# Substitutions in an antibody Fv directed at acyl-CoA-binding protein 3

The starting design is an antibody Fv that sits against a loop and neighboring helices of acyl-CoA-binding protein 3 from Rhabditida. All structures and binding effects described here are predictions, not measurements.

Target: MALDNQFDAAVTIIQKLPKEGPVSTSNEQKLQFYSLYKQATIGDVNTERPGIFSIIERRKWDAWKAVEGLNRDEAKRRYIKVLLEMFDKIAEVRPFLLMTALQVSIALPITTFHTLFSLLKIIRKLGC

Starting design: VH: EVTLKESGPALVKPTQTLTLTCTFSGFTLKDDLIQVGWIRQPPGKALEWLANIPSWDDKLYNPSLKNRLTISKDTSKNQVVLTMTNMDPVDTATYYCARITPGYIVVWGQGTMVTVSS VL: DIQMTQSPSSLSASVGDRVTITCLASEDVSKRLAWYQQKPGKAPKLLIYAASTLQSGVPSRFSGSGSGTDYTLTISSLQPEDFATYYCQQYDIVPATFGGGTKVEIK

Here is the predicted structure of the unmutated complex.
């Protein structure tokens, strides 16, 4: 299905991004992607809130709890939208850097790369 | 091999600020589950937890000491620094830095004795 | 703050004995409890976490059990190298708190 393929491509891109540098996720962006991934793949939060000493795991759990009730397809669409908005911001300031980082650093399969570009064109057409 | 070593003054006068540095090796503070923290033990008394810092900028402090403690890190140097203000003779203790996995301590440093007296 | 009461405060036992140390929390700590061994002049060493999970490299004669407020460290057959002070620690609620310790002396 087109949405599932687009979501899988988006997840692959996020997993392969450099951990540091201009094309990388911030800690707050990591929480956004984590929560939507868990909601899209598992659904509503189904574990107990981590203890207060589990500092980062607790922030992750709270982010997942915050998207409770979102159905799986909507979680996938939001995941993709957050990725495309992040890339749009980078492309507005440094468009060459974004394309170079995706091609050189991530080494995506051709089909994944084409799927993402098609999605970017669709999103821009809809006024995103 | 994971090791942690505390460094700082052995003697501090009352009201002064204590600065302790933990230098560690055998791991980096990049894993979300790994934290570095500080625990102290006054001579012959119970252990007291002070603060934890994970790979992100978050921090967790003992509430009874929160206004006196600052914990920070330099990931490039594998160092964590604890600052404790307004030292008092009751703060005399061995200070340990430690590798912590959510709340329990996996590896302890050897500790450094800090004496607070005139 | 959660108070951690260890008992006994000290004990003497012979090599080969079964030793039991208890730790009572003033509130339910949901098995977020660790045990440490500290020898004189040395830093503590982790034995058990999550109430019953043995840390890697710790001899199997050490075991932990309990739930709620009541927790137990057991040494099934005491060895000469086991003389030390043992501490429990809860990590459920801030601040993390430790028991007062149990000194184990070998006869």
């Amino acid at each position: 299905m087109a949405l599932d393929n687009q979501f899988d491509a988006a997840v692959t891109i996020i997993q392969k991004l450099p951990k540091e540098g201009p094309v990388s996720t911030s800690n707050e962006q990591k929480l956004q992607f984590y929560s939507l991934y868990k909601q899209a793949t598992i659904g509503d939060v189904n574990t107990e809130r981590p203890g207060i000493f589990s500092i980062i795991e607790r922030r992750k759990w709270d982010a997942w709890k915050a998207v409770e009730g979102l159905n799986r397809d909507e979680a996938k669409r939001r995941y993709i939208k957050v990725l495309l908005e992040m890339f749009d911001k980078i492309a507005e300031v440094r468009p060459f850097l974004l394309m170079t980082a995706l091609q050189v650093s991530i080494a995506l399969p051709i089909t994944t790369f084409h799927t993402l570009f098609s999605l970017l064109k669709i999103i821009r057409k809809l006024g995103c | 091999e994971v090791t942690l070593k505390e460094s700082g003054p052995a003697l501090v006068k009352p009201t002064q600020t204590l600065t302790l540095t933990c230098t560690f090796s055998g791991f980096t503070l990049k894993d979300d589950l790994i934290q570095v923290g500080w625990i102290r033990q006054p001579p012959g008394k119970a252990l007291e937890w002070l603060a934890n810092i994970p790979s992100w900028d978050d921090k967790l402090y003992n509430p009874s000491l929160k206004n006196r403690l600052t914990i920070s890190k330099d990931t490039s140097k594998n160092q964590v620094v604890l600052t404790m203000t307004n030292m008092d003779p009751v703060d005399t203790a061995t200070y340990y830095c430690a590798r912590i996995t959510p709340g329990y301590i996996v590896v302890w440093g050897q500790g450094t004795m800090v004496t607070v007296s005139s | 703050d959660i108070q951690m009461t260890q008992s006994p405060s000290s004990l003497s036992a012979s090599v080969g004995d079964r030793v039991t140390i208890t730790c009572l929390a003033s509130e339910d700590v949901s098995k977020r409890l660790a045990w440490y061994q500290q020898k004189p002049g040395k830093a503590p060493k982790l034995l058990i976490y999550a109430a019953s999970t043995l840390q890697s490299g710790v001899p199997s004669r050490f075991s932990g059990s309990g739930s709620g407020t009541d927790y137990t460290l057991t040494i099934s057959s005491l060895q000469p190298e086991d003389f030390a002070t043992y501490y429990c620690q809860q990590y459920d609620i801030v601040p993390a708190t430790f028991g007062g310790g149990t000194k184990v002396e070998i006869k």

Binder residues carry the prefix H: (heavy chain) or L: (light chain), and target residues carry none. Numbering is sequential along each chain.

Target Phe53 lies against H:Trp49, H:Leu60, L:Tyr91, L:Val94 and L:Ala96, and its backbone hydrogen-bonds to H:Gln35. CDR-H2 covers Ile55 and Ile56, with H:Trp56 also reaching Asn27, Leu31 and Arg59. Salt bridges join H:Asp32 to Lys60 and H:Asp58 to Arg59.

## 1. H:p.Leu33Phe + L:p.Val94Ala

This pair is computed to be unfavorable, so the starting design stays. Originally, H:Leu33 rests against Glu57, and L:Val94 against Ile52 and Phe53. The variant cannot be placed reliably. Alanine may cover the hydrophobic loop less well, or phenylalanine may crowd Glu57.

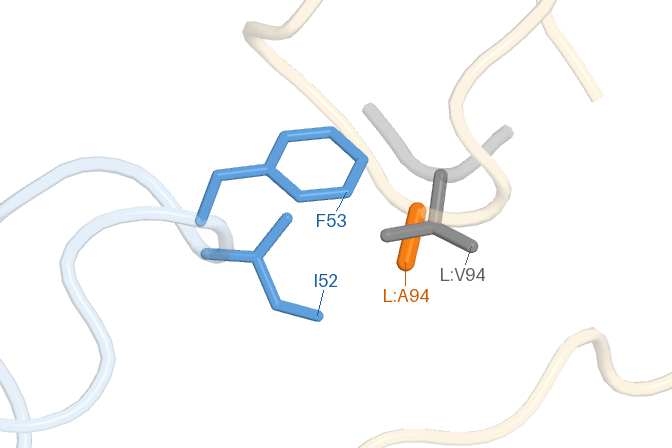
L:p.Val94Ala beside Ile52 and Phe53, with the old side chain gray, the new one orange and target residues blue. Here and below, any dashes link polar atoms that lie close in one sampled model; some don't hold up in repeat predictions, and the text doesn't count them.

## 2. H:p.Pro54Thr

This substitution is computed to be strongly favorable and is carried forward. Threonine meets Ile55 and Ile56 as proline does, while H:Gln35 loses contact with Ile55 and H:Leu60 with Ile52. These contacts do not explain the gain; release from proline's backbone constraint may let CDR-H2 settle better.

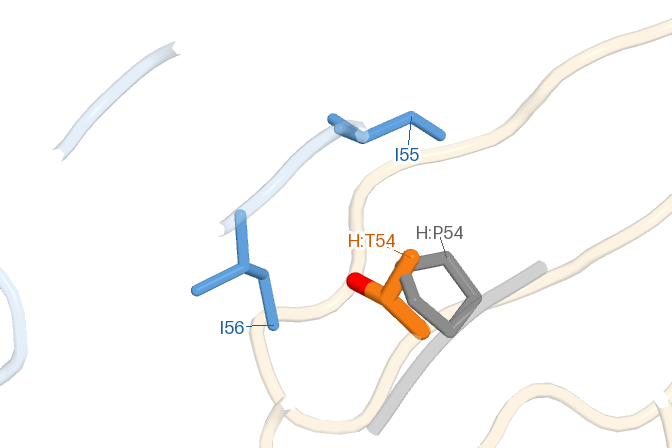
H:p.Pro54Thr beside Ile55 and Ile56.

## 3. H:p.Trp56Ile + L:p.Val94Tyr

Against the best design so far, these substitutions are computed to be strongly unfavorable and are dropped. In design 2, H:Trp56 spans Asn27, Lys30, Leu31, Ile56 and Arg59. The new contacts are uncertain, but isoleucine probably cannot cover that surface, and tyrosine may be too large for valine's place beside Ile52 and Phe53.

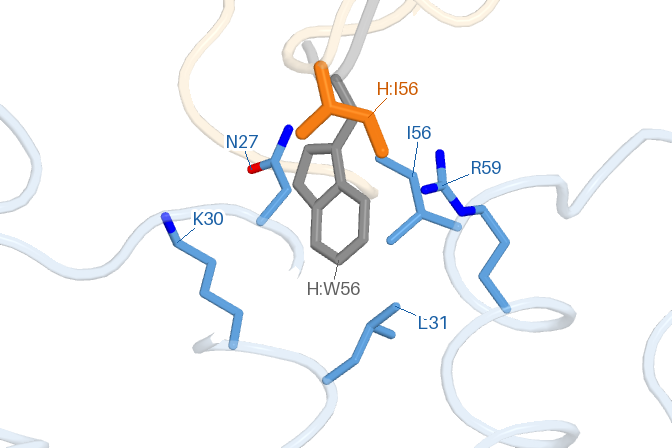
H:p.Trp56Ile laid onto the earlier design's pose, with Asn27, Lys30, Leu31, Ile56 and Arg59.

## 4. H:p.Leu33Trp + H:p.Asp58Gln

The combination is computed to be strongly unfavorable, and design 2 stands. H:Trp33 loses leucine's contact with Glu57 and finds no stable partner. H:Gln58 lies against Ile55 and Arg59 but cannot form aspartate's salt bridge, and H:Trp56 shifts from Arg59 to Lys60. Lost packing, lost charge pairing or both could be responsible.

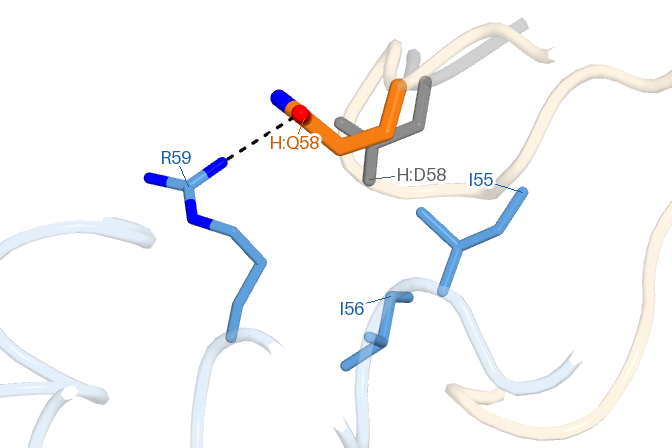
H:p.Asp58Gln with Ile55, Ile56 and Arg59.

## 5. H:p.Asn52Thr + H:p.Trp56Tyr

These CDR-H2 substitutions are computed to be strongly unfavorable, and neither is kept. H:Asn52 only grazes Phe53, whereas H:Trp56 makes broad contact. No dependable pose emerges for the variant. Tyrosine's smaller ring may be an inadequate replacement for the indole, although threonine could also disturb the loop.

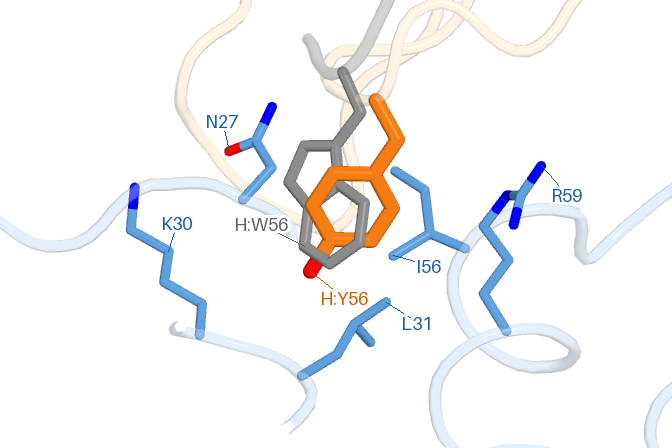
H:p.Trp56Tyr with Asn27, Lys30, Leu31, Ile56 and Arg59.

## 6. H:p.Leu33Gln + H:p.Thr54Met

This design is computed to be strongly unfavorable and is set aside. Its placement is unresolved. Methionine may not fit where compact threonine meets Ile55 and Ile56, and polar glutamine may not reproduce leucine's packing against Glu57.

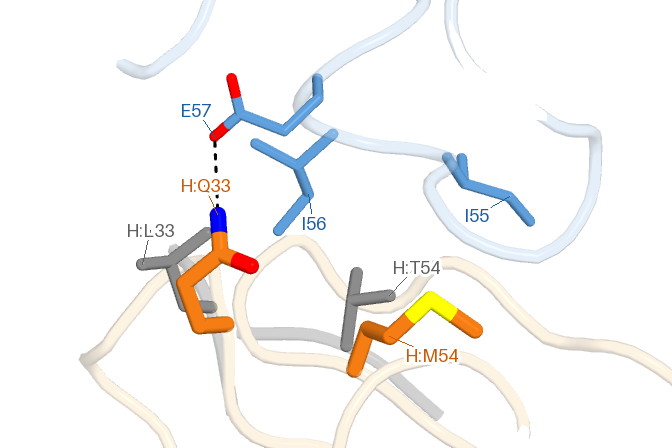
H:p.Thr54Met and H:p.Leu33Gln near Ile55, Ile56 and Glu57.

## 7. H:p.Asp32Gln

The change is computed to be neutral, so aspartate stays. In CDR-H1, glutamine keeps the contact with Ile56 and replaces the salt bridge to Lys60 with a hydrogen bond. An uncharged polar partner thus appears sufficient for this lysine.

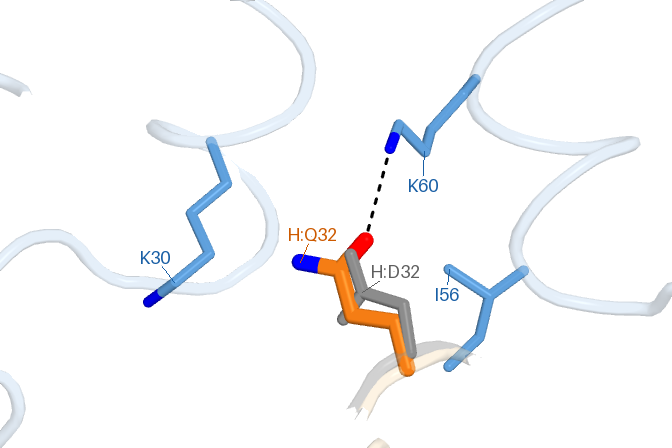
H:p.Asp32Gln with Lys30, Ile56 and Lys60.

## 8. H:p.Asp32Gly + H:p.Thr54Ala

Together, these are computed to be strongly unfavorable, leaving design 2 the best design so far. The variant has no trustworthy pose. Glycine removes the side chain that meets Ile56 and Lys60, and alanine offers Ile55 and Ile56 less surface than threonine. Either truncation might account for the loss.

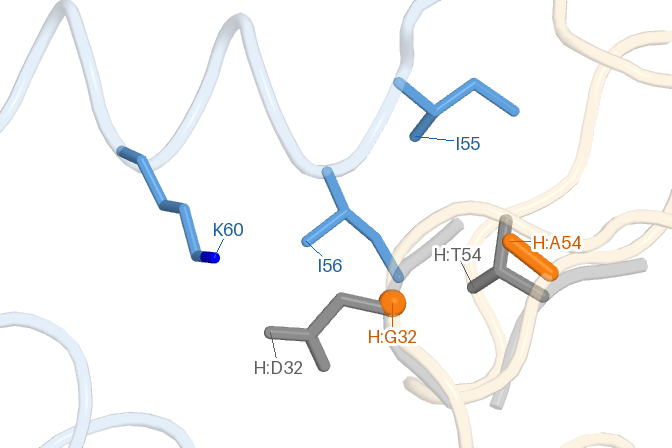
H:p.Asp32Gly and H:p.Thr54Ala near Ile55, Ile56 and Lys60.

## 9. H:p.Pro102Arg + L:p.Ile93Ala

This pair is computed to be favorable, and both substitutions are carried forward. In CDR-H3, proline's contacts with Phe53 and Ser54 give way to an arginine that lies against Glu57 and forms a salt bridge with it. L:Ala93, like the isoleucine, only brushes Ile52 and Phe53. The gain could reflect the new charge pair, the removal of proline or reduced bulk in CDR-L3.

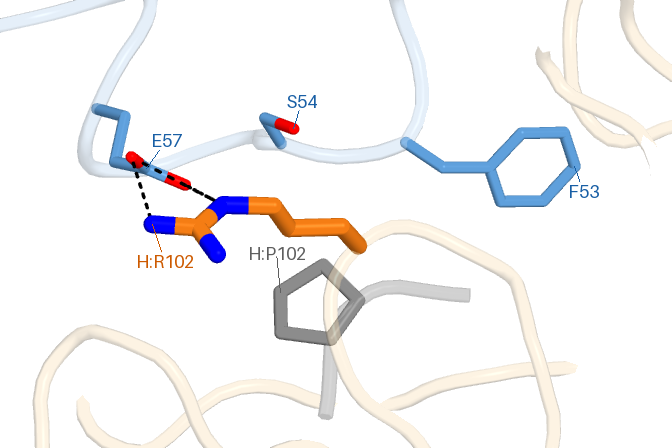
H:p.Pro102Arg with Phe53, Ser54 and Glu57.

## 10. L:p.Tyr91Leu

Relative to design 9, this substitution is computed to be neutral and is not adopted. Leucine sits against Phe53, which tyrosine now hardly reaches, and H:Trp56 gains contact with Lys60. The added contacts bring no predicted benefit.

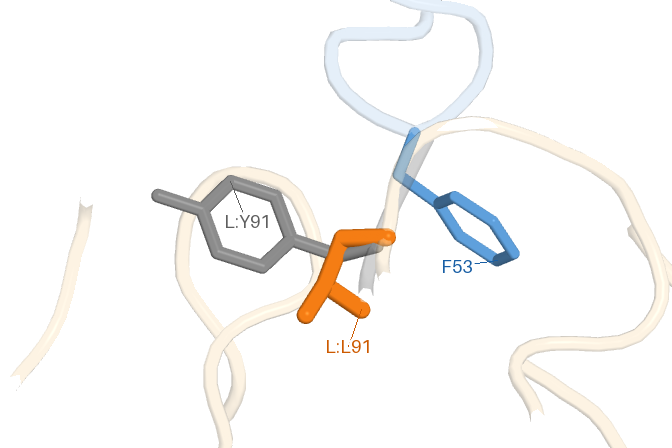
L:p.Tyr91Leu beside Phe53.

## 11. H:p.Arg102Ser

Serine is computed to be neutral, and arginine is retained. The salt bridge disappears, leaving only marginal contact with Phe53, Ser54 and Glu57. This suggests that charge pairing is not the main source of the gain in design 9.

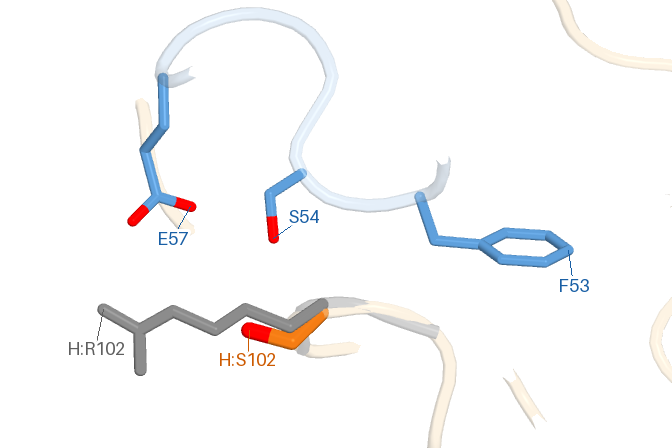
H:p.Arg102Ser with Phe53, Ser54 and Glu57.

## 12. H:p.Asn52Leu + H:p.Trp56Met

The pair is computed to be strongly unfavorable and is discarded. H:Leu52 meets Phe53 more fully than asparagine does. H:Met56 keeps Asn27, Leu31 and Ile56 but loses Lys30 and Arg59. A need for the broad indole would fit designs 3 and 5 as well, though each includes a second substitution.

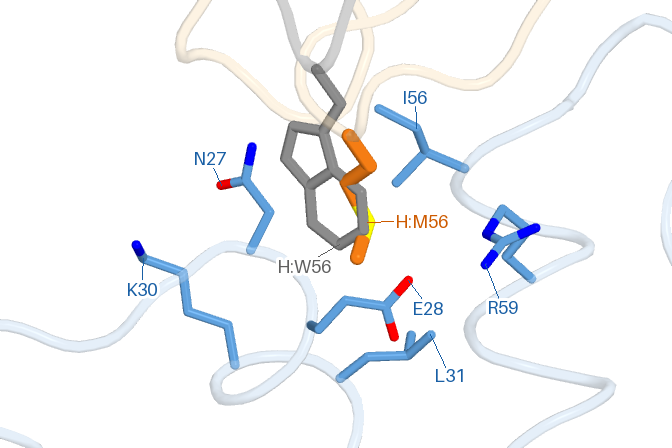
H:p.Trp56Met with Asn27, Glu28, Lys30, Leu31, Ile56 and Arg59.

## 13. H:p.Gly103Pro

Proline here is computed to be strongly unfavorable, so glycine stays. Proline presses against Phe53, which glycine only skims, while H:Arg102 loses its packing against Glu57. Since design 11 tolerates a similar loss, a restricted CDR-H3 backbone is the likelier cause.

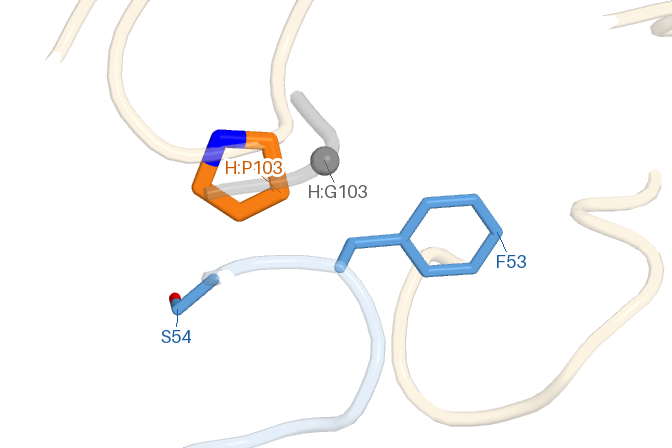
H:p.Gly103Pro beside Phe53 and Ser54.

## 14. L:p.Ala93Val

This substitution is computed to be neutral, and alanine remains. Both side chains sit at the fringe of Ile52 and Phe53, where a modest size difference seems to matter little.

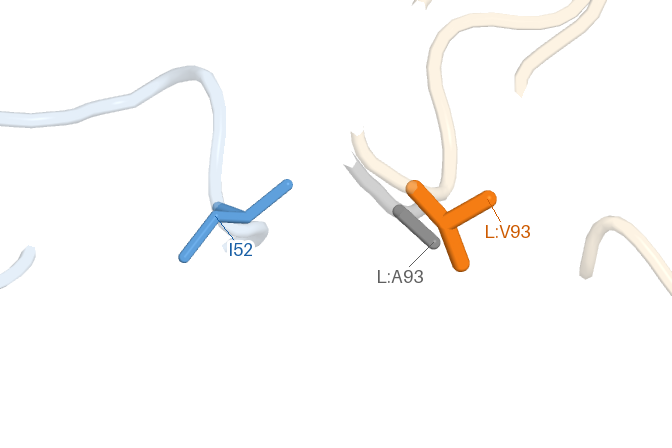
L:p.Ala93Val near Ile52.

## 15. H:p.Arg102Lys

Lysine is computed to be neutral, leaving the best design so far unchanged. It keeps the positive charge but not the salt bridge, making only glancing contact with Phe53, Ser54 and Glu57. As with serine, pairing with Glu57 appears dispensable.

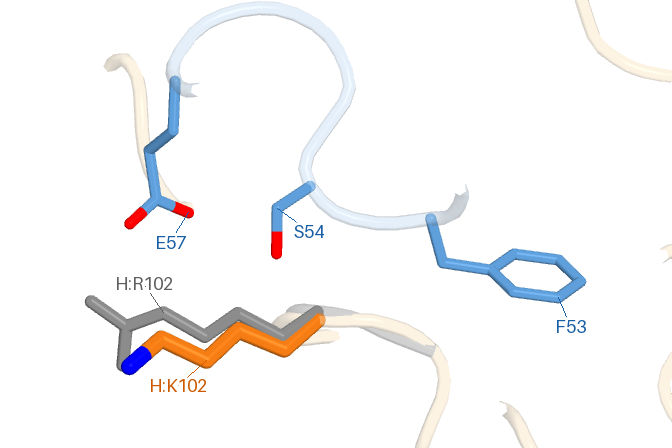
H:p.Arg102Lys with Phe53, Ser54 and Glu57.

## The best design and what the predictions favor

Design 9 is the best overall, carrying H:p.Pro54Thr + H:p.Pro102Arg + L:p.Ile93Ala. It is computed to be strongly favorable relative to the start, and its interface is predicted with confidence.

Final design: VH: EVTLKESGPALVKPTQTLTLTCTFSGFTLKDDLIQVGWIRQPPGKALEWLANITSWDDKLYNPSLKNRLTISKDTSKNQVVLTMTNMDPVDTATYYCARITRGYIVVWGQGTMVTVSS VL: DIQMTQSPSSLSASVGDRVTITCLASEDVSKRLAWYQQKPGKAPKLLIYAASTLQSGVPSRFSGSGSGTDYTLTISSLQPEDFATYYCQQYDAVPATFGGGTKVEIK

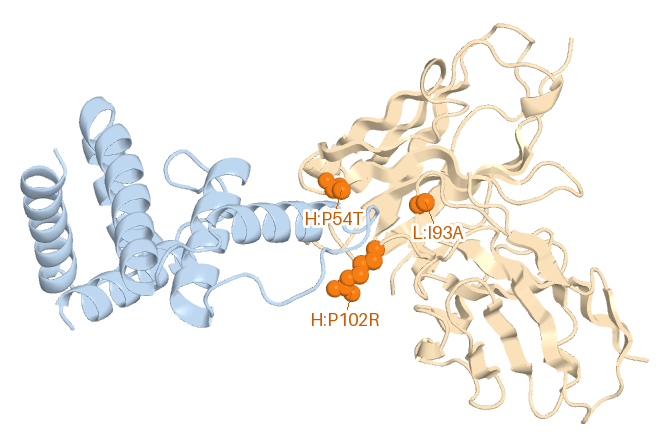
The final complex, with the target pale blue, the binder pale orange and side chains that differ from the start as orange spheres.

The predictions favor a binder that covers the target's hydrophobic stretch of Ile52, Phe53, Ile55 and Ile56. H:Trp49, H:Leu60, L:Val94 and L:Ala96 give Phe53 a nonpolar setting, while H:Gln35 hydrogen-bonds to its backbone. The clearest isolated gain comes from H:Thr54, in place of proline, against Ile55 and Ile56. Paired substitutions also suggest keeping the broad aromatic H:Trp56, the aliphatic H:Leu33 and the acidic H:Asp58 opposite Arg59.

Other positions allow more freedom: aspartate or glutamine at H:32, arginine, lysine or serine at H:102, tyrosine or leucine at L:91, and alanine or valine at L:93. The predictions argue against proline at H:54 or H:103 and, less directly, against smaller replacements for H:Trp56 or methionine or alanine at H:54. Extra contact with Phe53 does not by itself improve predicted binding.